The target was Ribonuclease P protein component 3 from Thermoprotei.

Target sequence: MVKFEAPVDFYVDVGALSNGVKVLKVLRKLGFKTVVLAYTTIDSVCELRGLDKNVLEECRKLKLNVFVKANVLSENRGYLKKCLRKIRSKVDVVSISPKNLDIARFSGRDRRVDTVVFTYDELVRFYDDSQAKLMSQNGIALEIPFNRLWGKKQISYKTFFFLKRTLYYTVKFRVPIIISSGATKITEVKSPKQLTSLLEILGLPESYAKLSTTTYPLAILKRNVHKRSRKHVQQGVDLA

Starting nanobody, numbered sequentially along the chain: EVQLVESGGGLVQAGGSLRLSCVASGIPYGLDFMAWYRQPPGNERDWVATIMGGRIDYADSVKGRFTVSRDNAKNTLYLQMNSLEPEDTATYYCWDELSGIWGQGTLVTVSS

Structure prediction before any mutation:
């Protein structure tokens, strides 16, 4: 039986497994009960790899629930549509990282998309009241991968201003928000509290910030598992 | 404190229709993350529909026959059930994803 347990790290890149499965033990020790392992591809390539059997075995031993995400870097609507048709049924979660406004808007309304992932520059350029309203209307979450958001190591006053604006629109239009580590290596994982503390510093109430690693990620996972009609005995292994 | 109260259940003949209501109170974030479930006699709760923002998704078994709507001014979630079949006989529950609170349920019995 598939379990839906919080807290969730909704984005750990499969690259974090390149030096073995130790990152999974760290996630469990930090208090996560669920991880979404992410494959990143580009829309014109649109290829996924299967999970190593050792990854699934280690998750079972740790009692860490595992799901699979595809994150599609996209700048071309035609390639993206073709890619989505190919991969939607092969993963639990579909995320889009848009490289232009056309893709950001498309990703905010396509029923195959679960989250839109923005770096800081993309938030500034694409995430306005229209984008937030669109994503809310279509049940598509804003995803903030902590370690990929910043583009630079240092936060300035300008950075805080635009992140506060992002949260203003997100709250105003009640966009589901997910904060994840975006980890590509073990040193980039964060505890659930470290992740949600960013949102609290930016002005979100603690109870609202907590939803970003609990209720919002679980709602997406439940919706997608329910729609597939299949019993989930091996999360994400169908990719192999 | 969040409370959900379902109503509108009853006995109906196959092919008939019913409209269920779920009146919510104490919901700080509104009706944005709600669901309908049902529990057939002697069975586990089955998913019926999920509401996430403006998006509604349905179980294949009810798609095309059931419609979810909401009235945010009345804090009320609705389930319109058409073309009812005996297999739809169950206690129907609304669920608030954000609080984790279930309603008490309303029984729907569909006779052949």
């Amino acid at each position: 039986m598939v379990k839906f347990e919080a807290p969730v790290d909704f984005y750990v890149d499969v690259g974090a497994l390149s030096n073995g499965v130790k990152v999974l033990k760290v996630l469990r020790k930090l208090g996560f009960k669920t991880v979404v392992l992410a494959y990143t591809t580009i829309d014109s390539v649109c290829e996924l790899r299967g999970l190593d059997k050792n990854v699934l075995e280690e998750c079972r031993k740790l009692k860490l629930n595992v799901f699979v995400k595809a994150n599609v870097l996209s700048e071309n609507r035609g390639y993206l549509k073709k890619c989505l048709r190919k991969i939607r049924s092969k993963v639990d979660v579909v995320s889009i990282s848009p490289k232009n406004l056309d893709i950001a808007r498309f990703s905010g309304r396509d029923r195959r998309v679960d989250t839109v992932v923005f770096t800081y520059d993309e938030l500034v350029r694409f995430y306005d009241d229209s984008q937030a309203k669109l994503m809310s209307q279509n049940g598509i979450a804003l995803e903030i991968p902590f370690n990929r958001l910043w583009g630079k190591k240092q936060i300035s006053y300008k950075t805080f201003f635009f992140l506060k604006r992002t949260l203003y629109y997100t709250v105003k239009f009640r966009v589901p928000i997910i904060i994840s580590s975006g980890a590509t290596k073990i040193t980039e994982v964060k505890s659930p509290k470290q992740l949600t503390s960013l949102l609290e510093i930016l002005g979100l109430p603690e109870s609202y910030a907590k939803l970003s690693t609990t209720t919002y990620p679980l709602a997406i996972l439940k919706r997608n598992v329910h729609k597939r009609s299949r019993k989930h005995v091996q999360q994400g292994v169908d990719l192999a | 404190e969040v409370q959900l109260v379902e109503s509108g259940g009853g006995l109906v003949q196959a092919g008939g229709s019913l409209r269920l209501s779920c009146v919510a109170s104490g919901i700080p974030y509104g009706l944005d993350f709600m669901a309908w479930y049902r529990q057939p006699p002697g069975n586990e709760r089955d998913w019926v529909a999920t509401i996430m923002g403006g998006r509604i998704d349905y179980a294949d078994s009810v798609k095309g026959r059931f419609t979810v709507s909401r009235d945010n001014a009345k804090n009320t979630l609705y389930l319109q059930m058409n073309s009812l079949e005996p297999e739809d006989t169950a206690t129907y529950y609304c669920w608030d994803e954000l609080s984790g609170i279930w309603g008490q349920g309303t029984l729907v019995t569909v006779s052949s």

All structures and effects on binding described here were predicted from computer models of the interface, not measured.

The first mutant carried G54Q in CDR2 and came out far behind its parent, the starting design, in the prediction. The binder's Gly54 had made a backbone-to-backbone hydrogen bond with Ser136, in a target helix. With glutamine, no reliable binding arrangement emerged. Glycine can adopt backbone angles that other residues find costly, and this close approach may have depended on them.

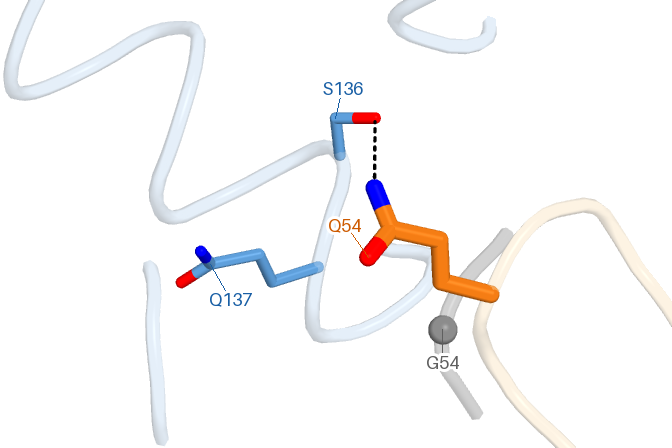
G54Q beside the target's Ser136 and Gln137, with the old side chain gray, the new one orange and target residues blue. Each close-up shows one of several predicted models, with close polar atoms joined by dashes; the description keeps to bonds found in a majority of the models.

Pairing G53D with R55M, both in CDR2, put the next mutant far behind in the prediction. Gly53 had only grazed the target's Ser136, but Arg55 had hydrogen-bonded to the backbone of the target's Arg111 and lain against Arg111, Asn138, Gly139 and Arg223. Methionine cannot donate that side-chain bond, while aspartate added bulk and charge at position 53. The mutant could not be placed with confidence, and either swap might have been responsible.

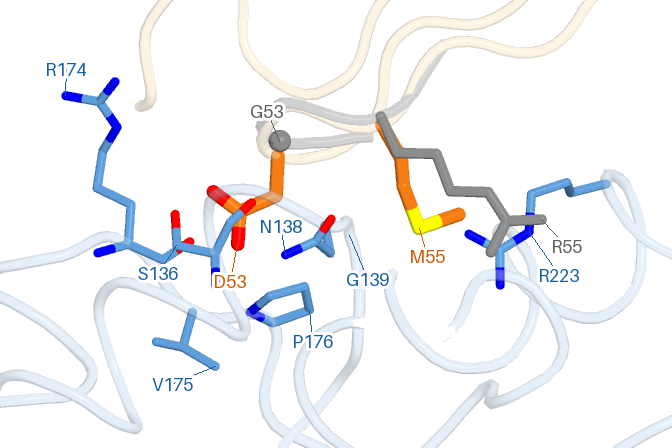
R55M and G53D laid onto the parent's pose, near the target's Ser136, Asn138, Gly139 and Arg223.

G54P also came out far behind in the prediction, with no dependable pose. Proline locks the backbone and lacks an amide hydrogen, so it probably could not reproduce the way glycine met the target's Ser136.

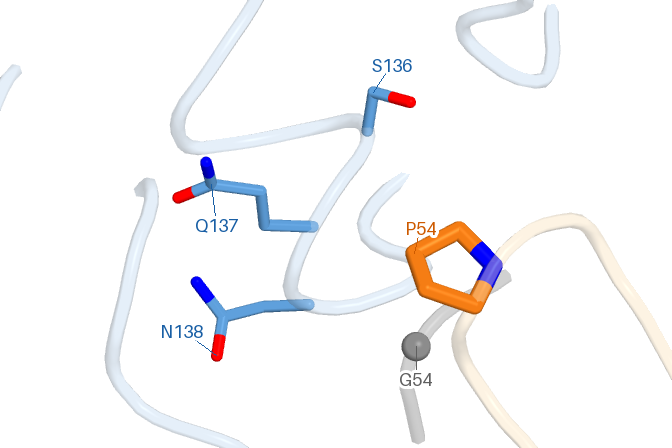
G54P beside the target's Ser136, Gln137 and Asn138.

A mutant combining Y29L in CDR1 with D57H in CDR2 fell far behind in the prediction. Tyr29 had rested on the target's Tyr208, and Asp57 had formed salt bridges with the target's Arg111 and Lys227. Leucine gave up an aromatic ring, and histidine removed a negative charge facing a basic patch. The model found no convincing complex, and the two effects could not be separated.

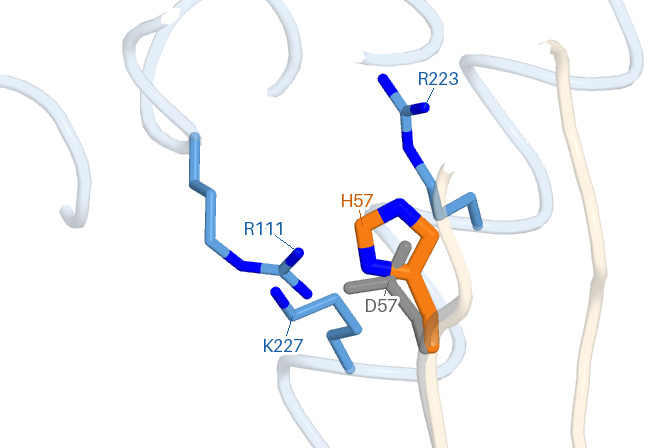
D57H laid onto the parent's pose, facing the target's Arg111, Arg223 and Lys227.

R55D on its own came out far behind in the prediction and left the pose uncertain. Charge alone might have recommended it, since the binder's Arg55 sat near the target's positively charged Arg111, Arg223 and Lys227. Arginine's long reach, packing and hydrogen bond to the target backbone apparently outweighed that repulsion, and a short aspartate could not supply them.

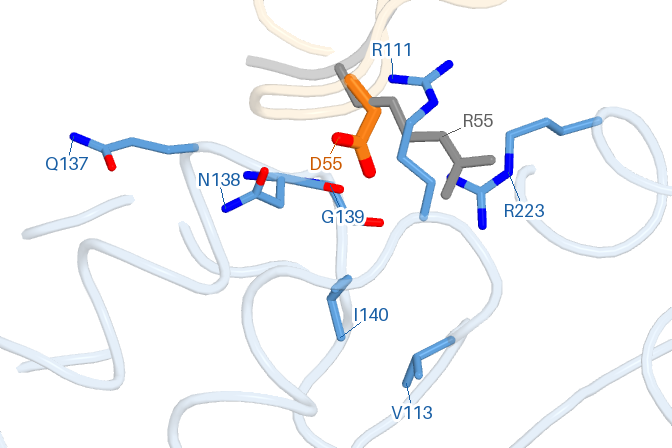
R55D laid onto the parent's pose, among the target's Arg111, Asn138, Gly139 and Arg223.

With D57E, the prediction put the mutant far behind and offered no trustworthy arrangement. Glutamate kept the charge but added a methylene group. The binder's Asp57 had both paired with the target's Arg111 and Lys227 and nestled against Arg223 and Lys227, so the position of the carboxylate seemed to matter as well as its charge.

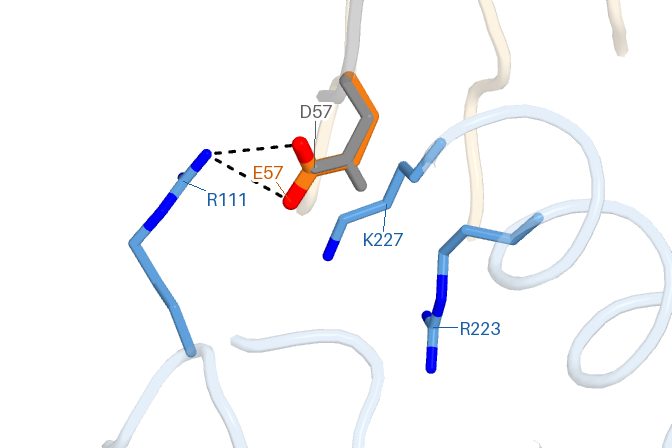
D57E facing the target's Arg111, Arg223 and Lys227.

The mutant bearing M52F in CDR2 and G100K in CDR3 came out ahead in the prediction. Met52 had packed against the target's Pro176, Ala219 and Ile220. Phenylalanine kept those neighbors and also reached Gly139 and Tyr216, as might be expected of a broad, rigid ring on a largely nonpolar patch. Position 100 made no consistent target contact before or after, and the binder's Arg55 lost its packing on the target's Asn138. The ring was the more visible explanation, but neither swap was tested alone. This mutant became the parent, with both swaps carried forward.

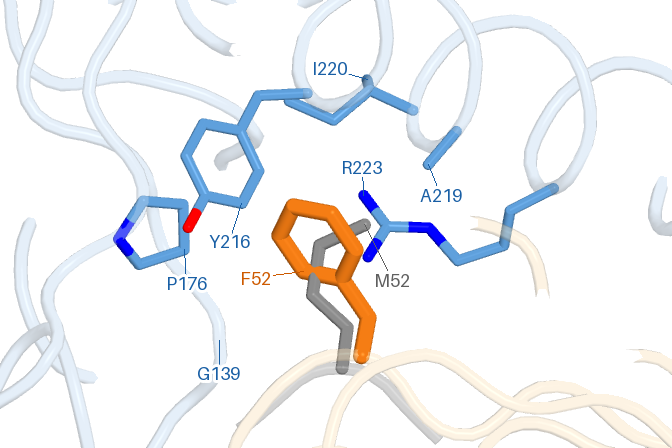
M52F against the target's Gly139, Pro176, Tyr216, Ala219 and Ile220.

G54Y, together with L98M in CDR3, came out behind the new parent in the prediction. Tyr54 leaned on the target's Gln137 but lost glycine's backbone bond to Ser136. Met98 touched the target's Leu211 and Thr215, just as leucine had. Elsewhere, the binder's Arg55 gained contacts with Asn138 and Gly139, including a hydrogen bond to the Asn138 backbone, while its Phe33 came away from Pro176. The lost backbone bond was a plausible cause, although methionine could have contributed.

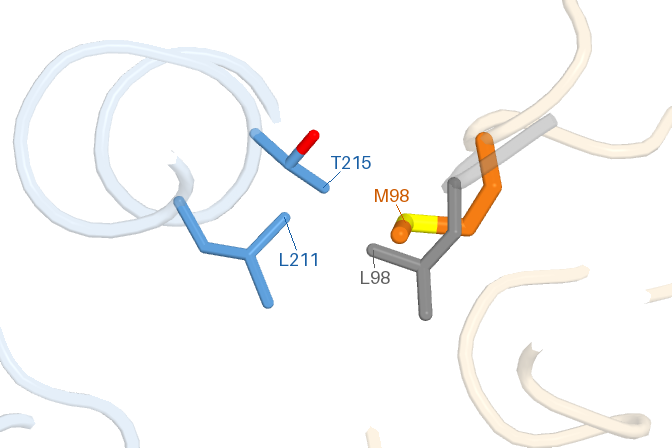
L98M beside the target's Leu211 and Thr215.

Combining G54P with R55Y left the mutant far behind in the prediction, without a credible pose. The swaps altered adjacent residues that had hydrogen-bonded to the backbones of the target's Ser136 and Arg111. Proline alone had already been very costly in the starting design, so little could be learned about tyrosine.

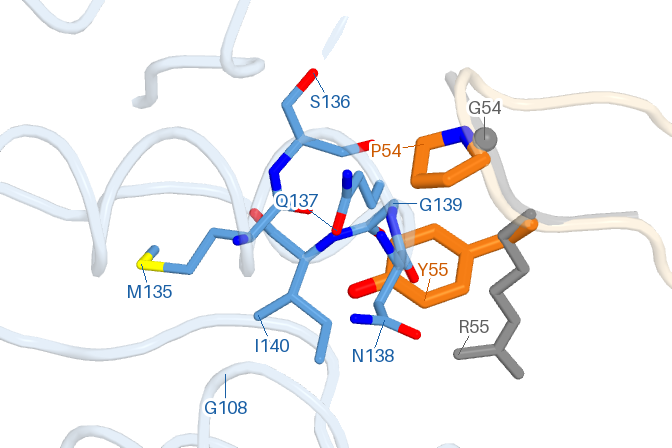
R55Y and G54P laid onto the parent's pose, near the target's Ser136, Gln137, Asn138 and Gly139.

The CDR2 pair T50G and D57E likewise landed far behind in the prediction. In the parent, Thr50 packed against the target's Arg223, and Asp57 formed salt bridges with Arg111, Arg223 and Lys227. Glycine removed one side chain from this cluster while glutamate lengthened the other. No secure placement was found, and the share due to each swap remained unknown.

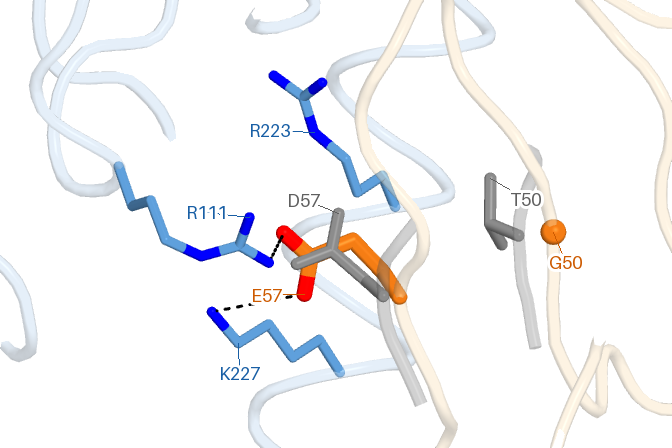
D57E and T50G near the target's Arg111, Arg223 and Lys227.

F33D in CDR1, made with R55S, came out far behind in the prediction, and the binder's position was unresolved. Phe33 had covered the target's Pro176 and Tyr216, a nonpolar surface poorly suited to a carboxylate. Serine was probably too short to replace Arg55 against the target's Arg111 and Arg223. Either loss could have explained the result.

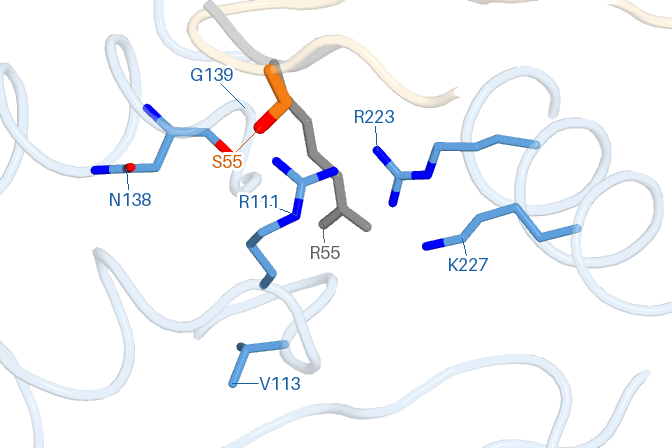
R55S laid onto the parent's pose, near the target's Arg111, Asn138, Arg223 and Lys227.

For D32E in CDR1 plus G53L, the prediction again placed the mutant far behind, with no reliable complex. Asp32 had formed a salt bridge with Arg174 in a target loop, and Gly53 had just brushed Ser136. The longer acid may have misaligned the bridge, or leucine may have crowded the binder's CDR2 turn.

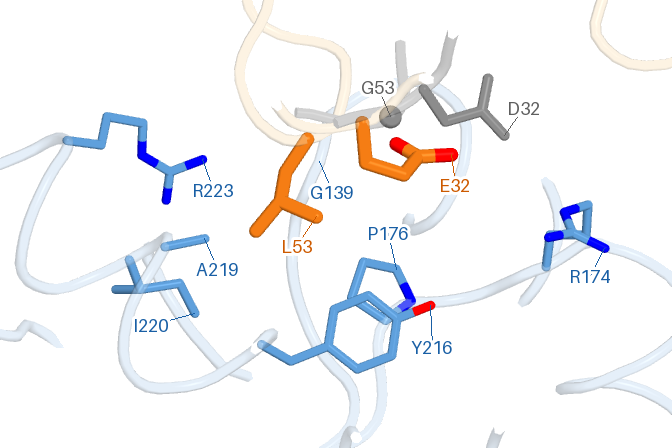
G53L and D32E near the target's Arg174, Pro176 and Tyr216.

The single swap G54N came out behind in the prediction. Asparagine hydrogen-bonded to the target's Ser136 and touched Gln137, but the backbone-to-backbone bond was gone. The binder's Tyr29 gained packing on Ser207, and its Arg55 on Asn138 and Gly139, whereas its Phe33 lost Pro176 and its Asp57 no longer packed on Lys227. These shifts suggested that accommodating a side chain at position 54 disturbed the wider fit.

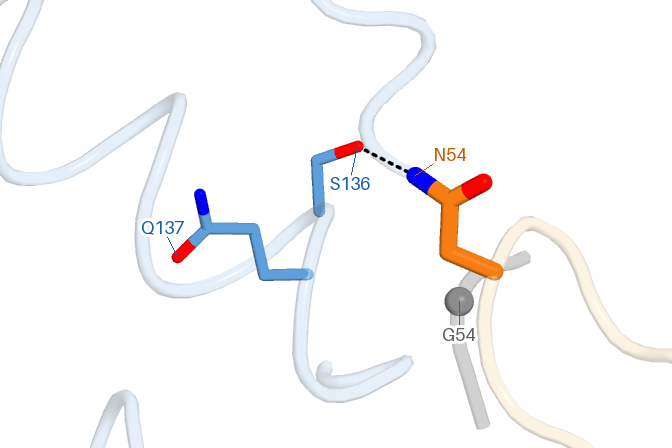
G54N beside the target's Ser136 and Gln137.

L98H came out ahead in the prediction. Histidine packed on the target's helical Leu211 and Thr215, the same partners leucine had, so the contacts did not explain the gain. A more polar side chain may simply have suited this spot. The swap was retained, and this mutant became the parent.

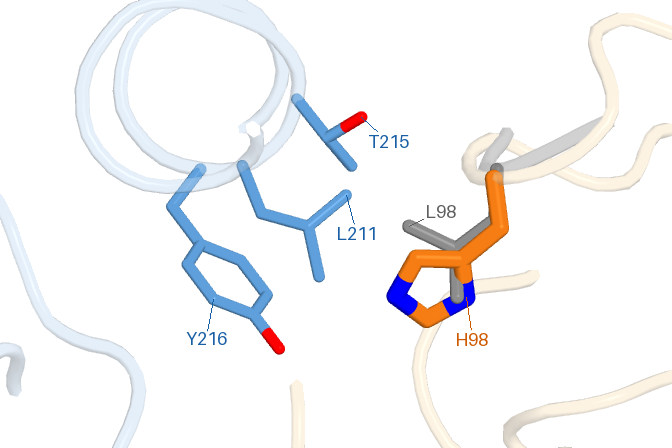
L98H beside the target's Leu211, Thr215 and Tyr216.

On this parent, D57E came out behind in the prediction, though less severely than before. Glutamate kept the salt bridges with the target's Arg111 and Lys227 but lost the one with Arg223. The binder's Arg55 moved away from Lys227 and gained hydrogen bonds to the backbones of the target's Val113 and Asn138, which did not compensate. The shorter aspartate appeared better placed to engage the whole basic cluster.

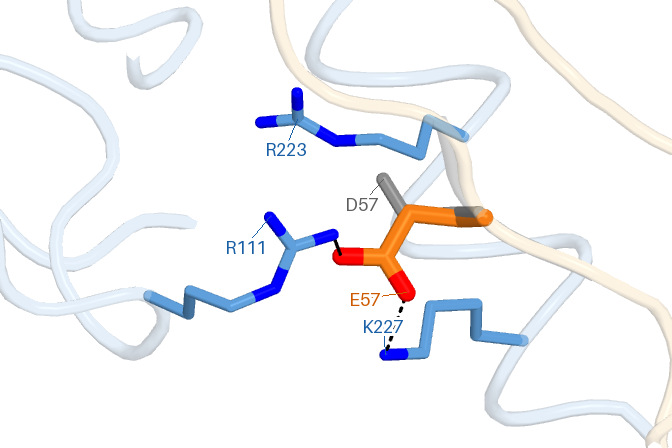
D57E among the target's Arg111, Arg223 and Lys227.

H98Q came out about level with the parent in the prediction. Glutamine still touched the target's Leu211 but no longer Thr215, while the binder's Glu97 gained packing on Lys222. Neither the ring nor the Thr215 contact therefore seemed essential. The parent kept its histidine.

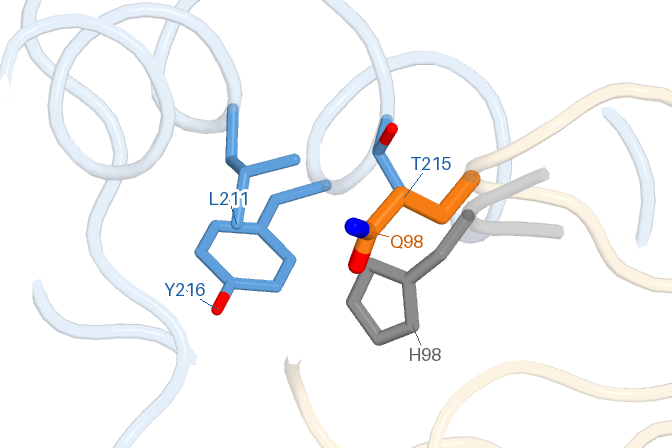
H98Q beside the target's Leu211, Thr215 and Tyr216.

The best design overall carried M52F, L98H and G100K. It came out far ahead of the starting design in the prediction, and its modelled interface was moderately confident.

Final sequence: EVQLVESGGGLVQAGGSLRLSCVASGIPYGLDFMAWYRQPPGNERDWVATIFGGRIDYADSVKGRFTVSRDNAKNTLYLQMNSLEPEDTATYYCWDEHSKIWGQGTLVTVSS

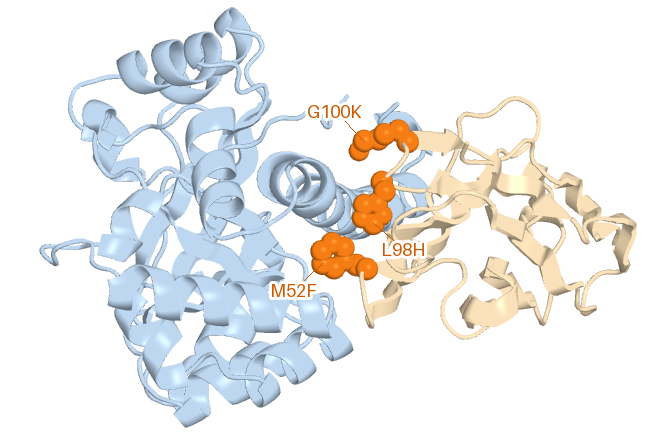
The whole final complex, with the target pale blue, the binder pale orange and side chains that differ from the start shown as orange spheres.

The predictions favored a binder that met this target with a closely fitted CDR2. That meant glycine at 54 for the backbone bond to Ser136, a long arginine at 55 reaching the Arg111 backbone, and a short aspartate at 57 among Arg111, Arg223 and Lys227. Aromatic rings at binder positions 33 and 52 covered the target's nonpolar patch around Pro176 and Tyr216, although neither was tested in isolation. At position 98, histidine or glutamine served beside the target's Leu211.

Further modelled support came from the binder's Asp32, Asp46 and Glu97, paired with the target's Arg174, Arg230 and Lys222 respectively, and from framework Tyr37 and Trp47 against His226. The binder's Lys100 lay near the like-charged Lys222 and had no demonstrated benefit of its own. The predictions argued most clearly against replacing Gly54, lengthening Asp57, or exchanging Arg55 for aspartate merely to complement the target's charge.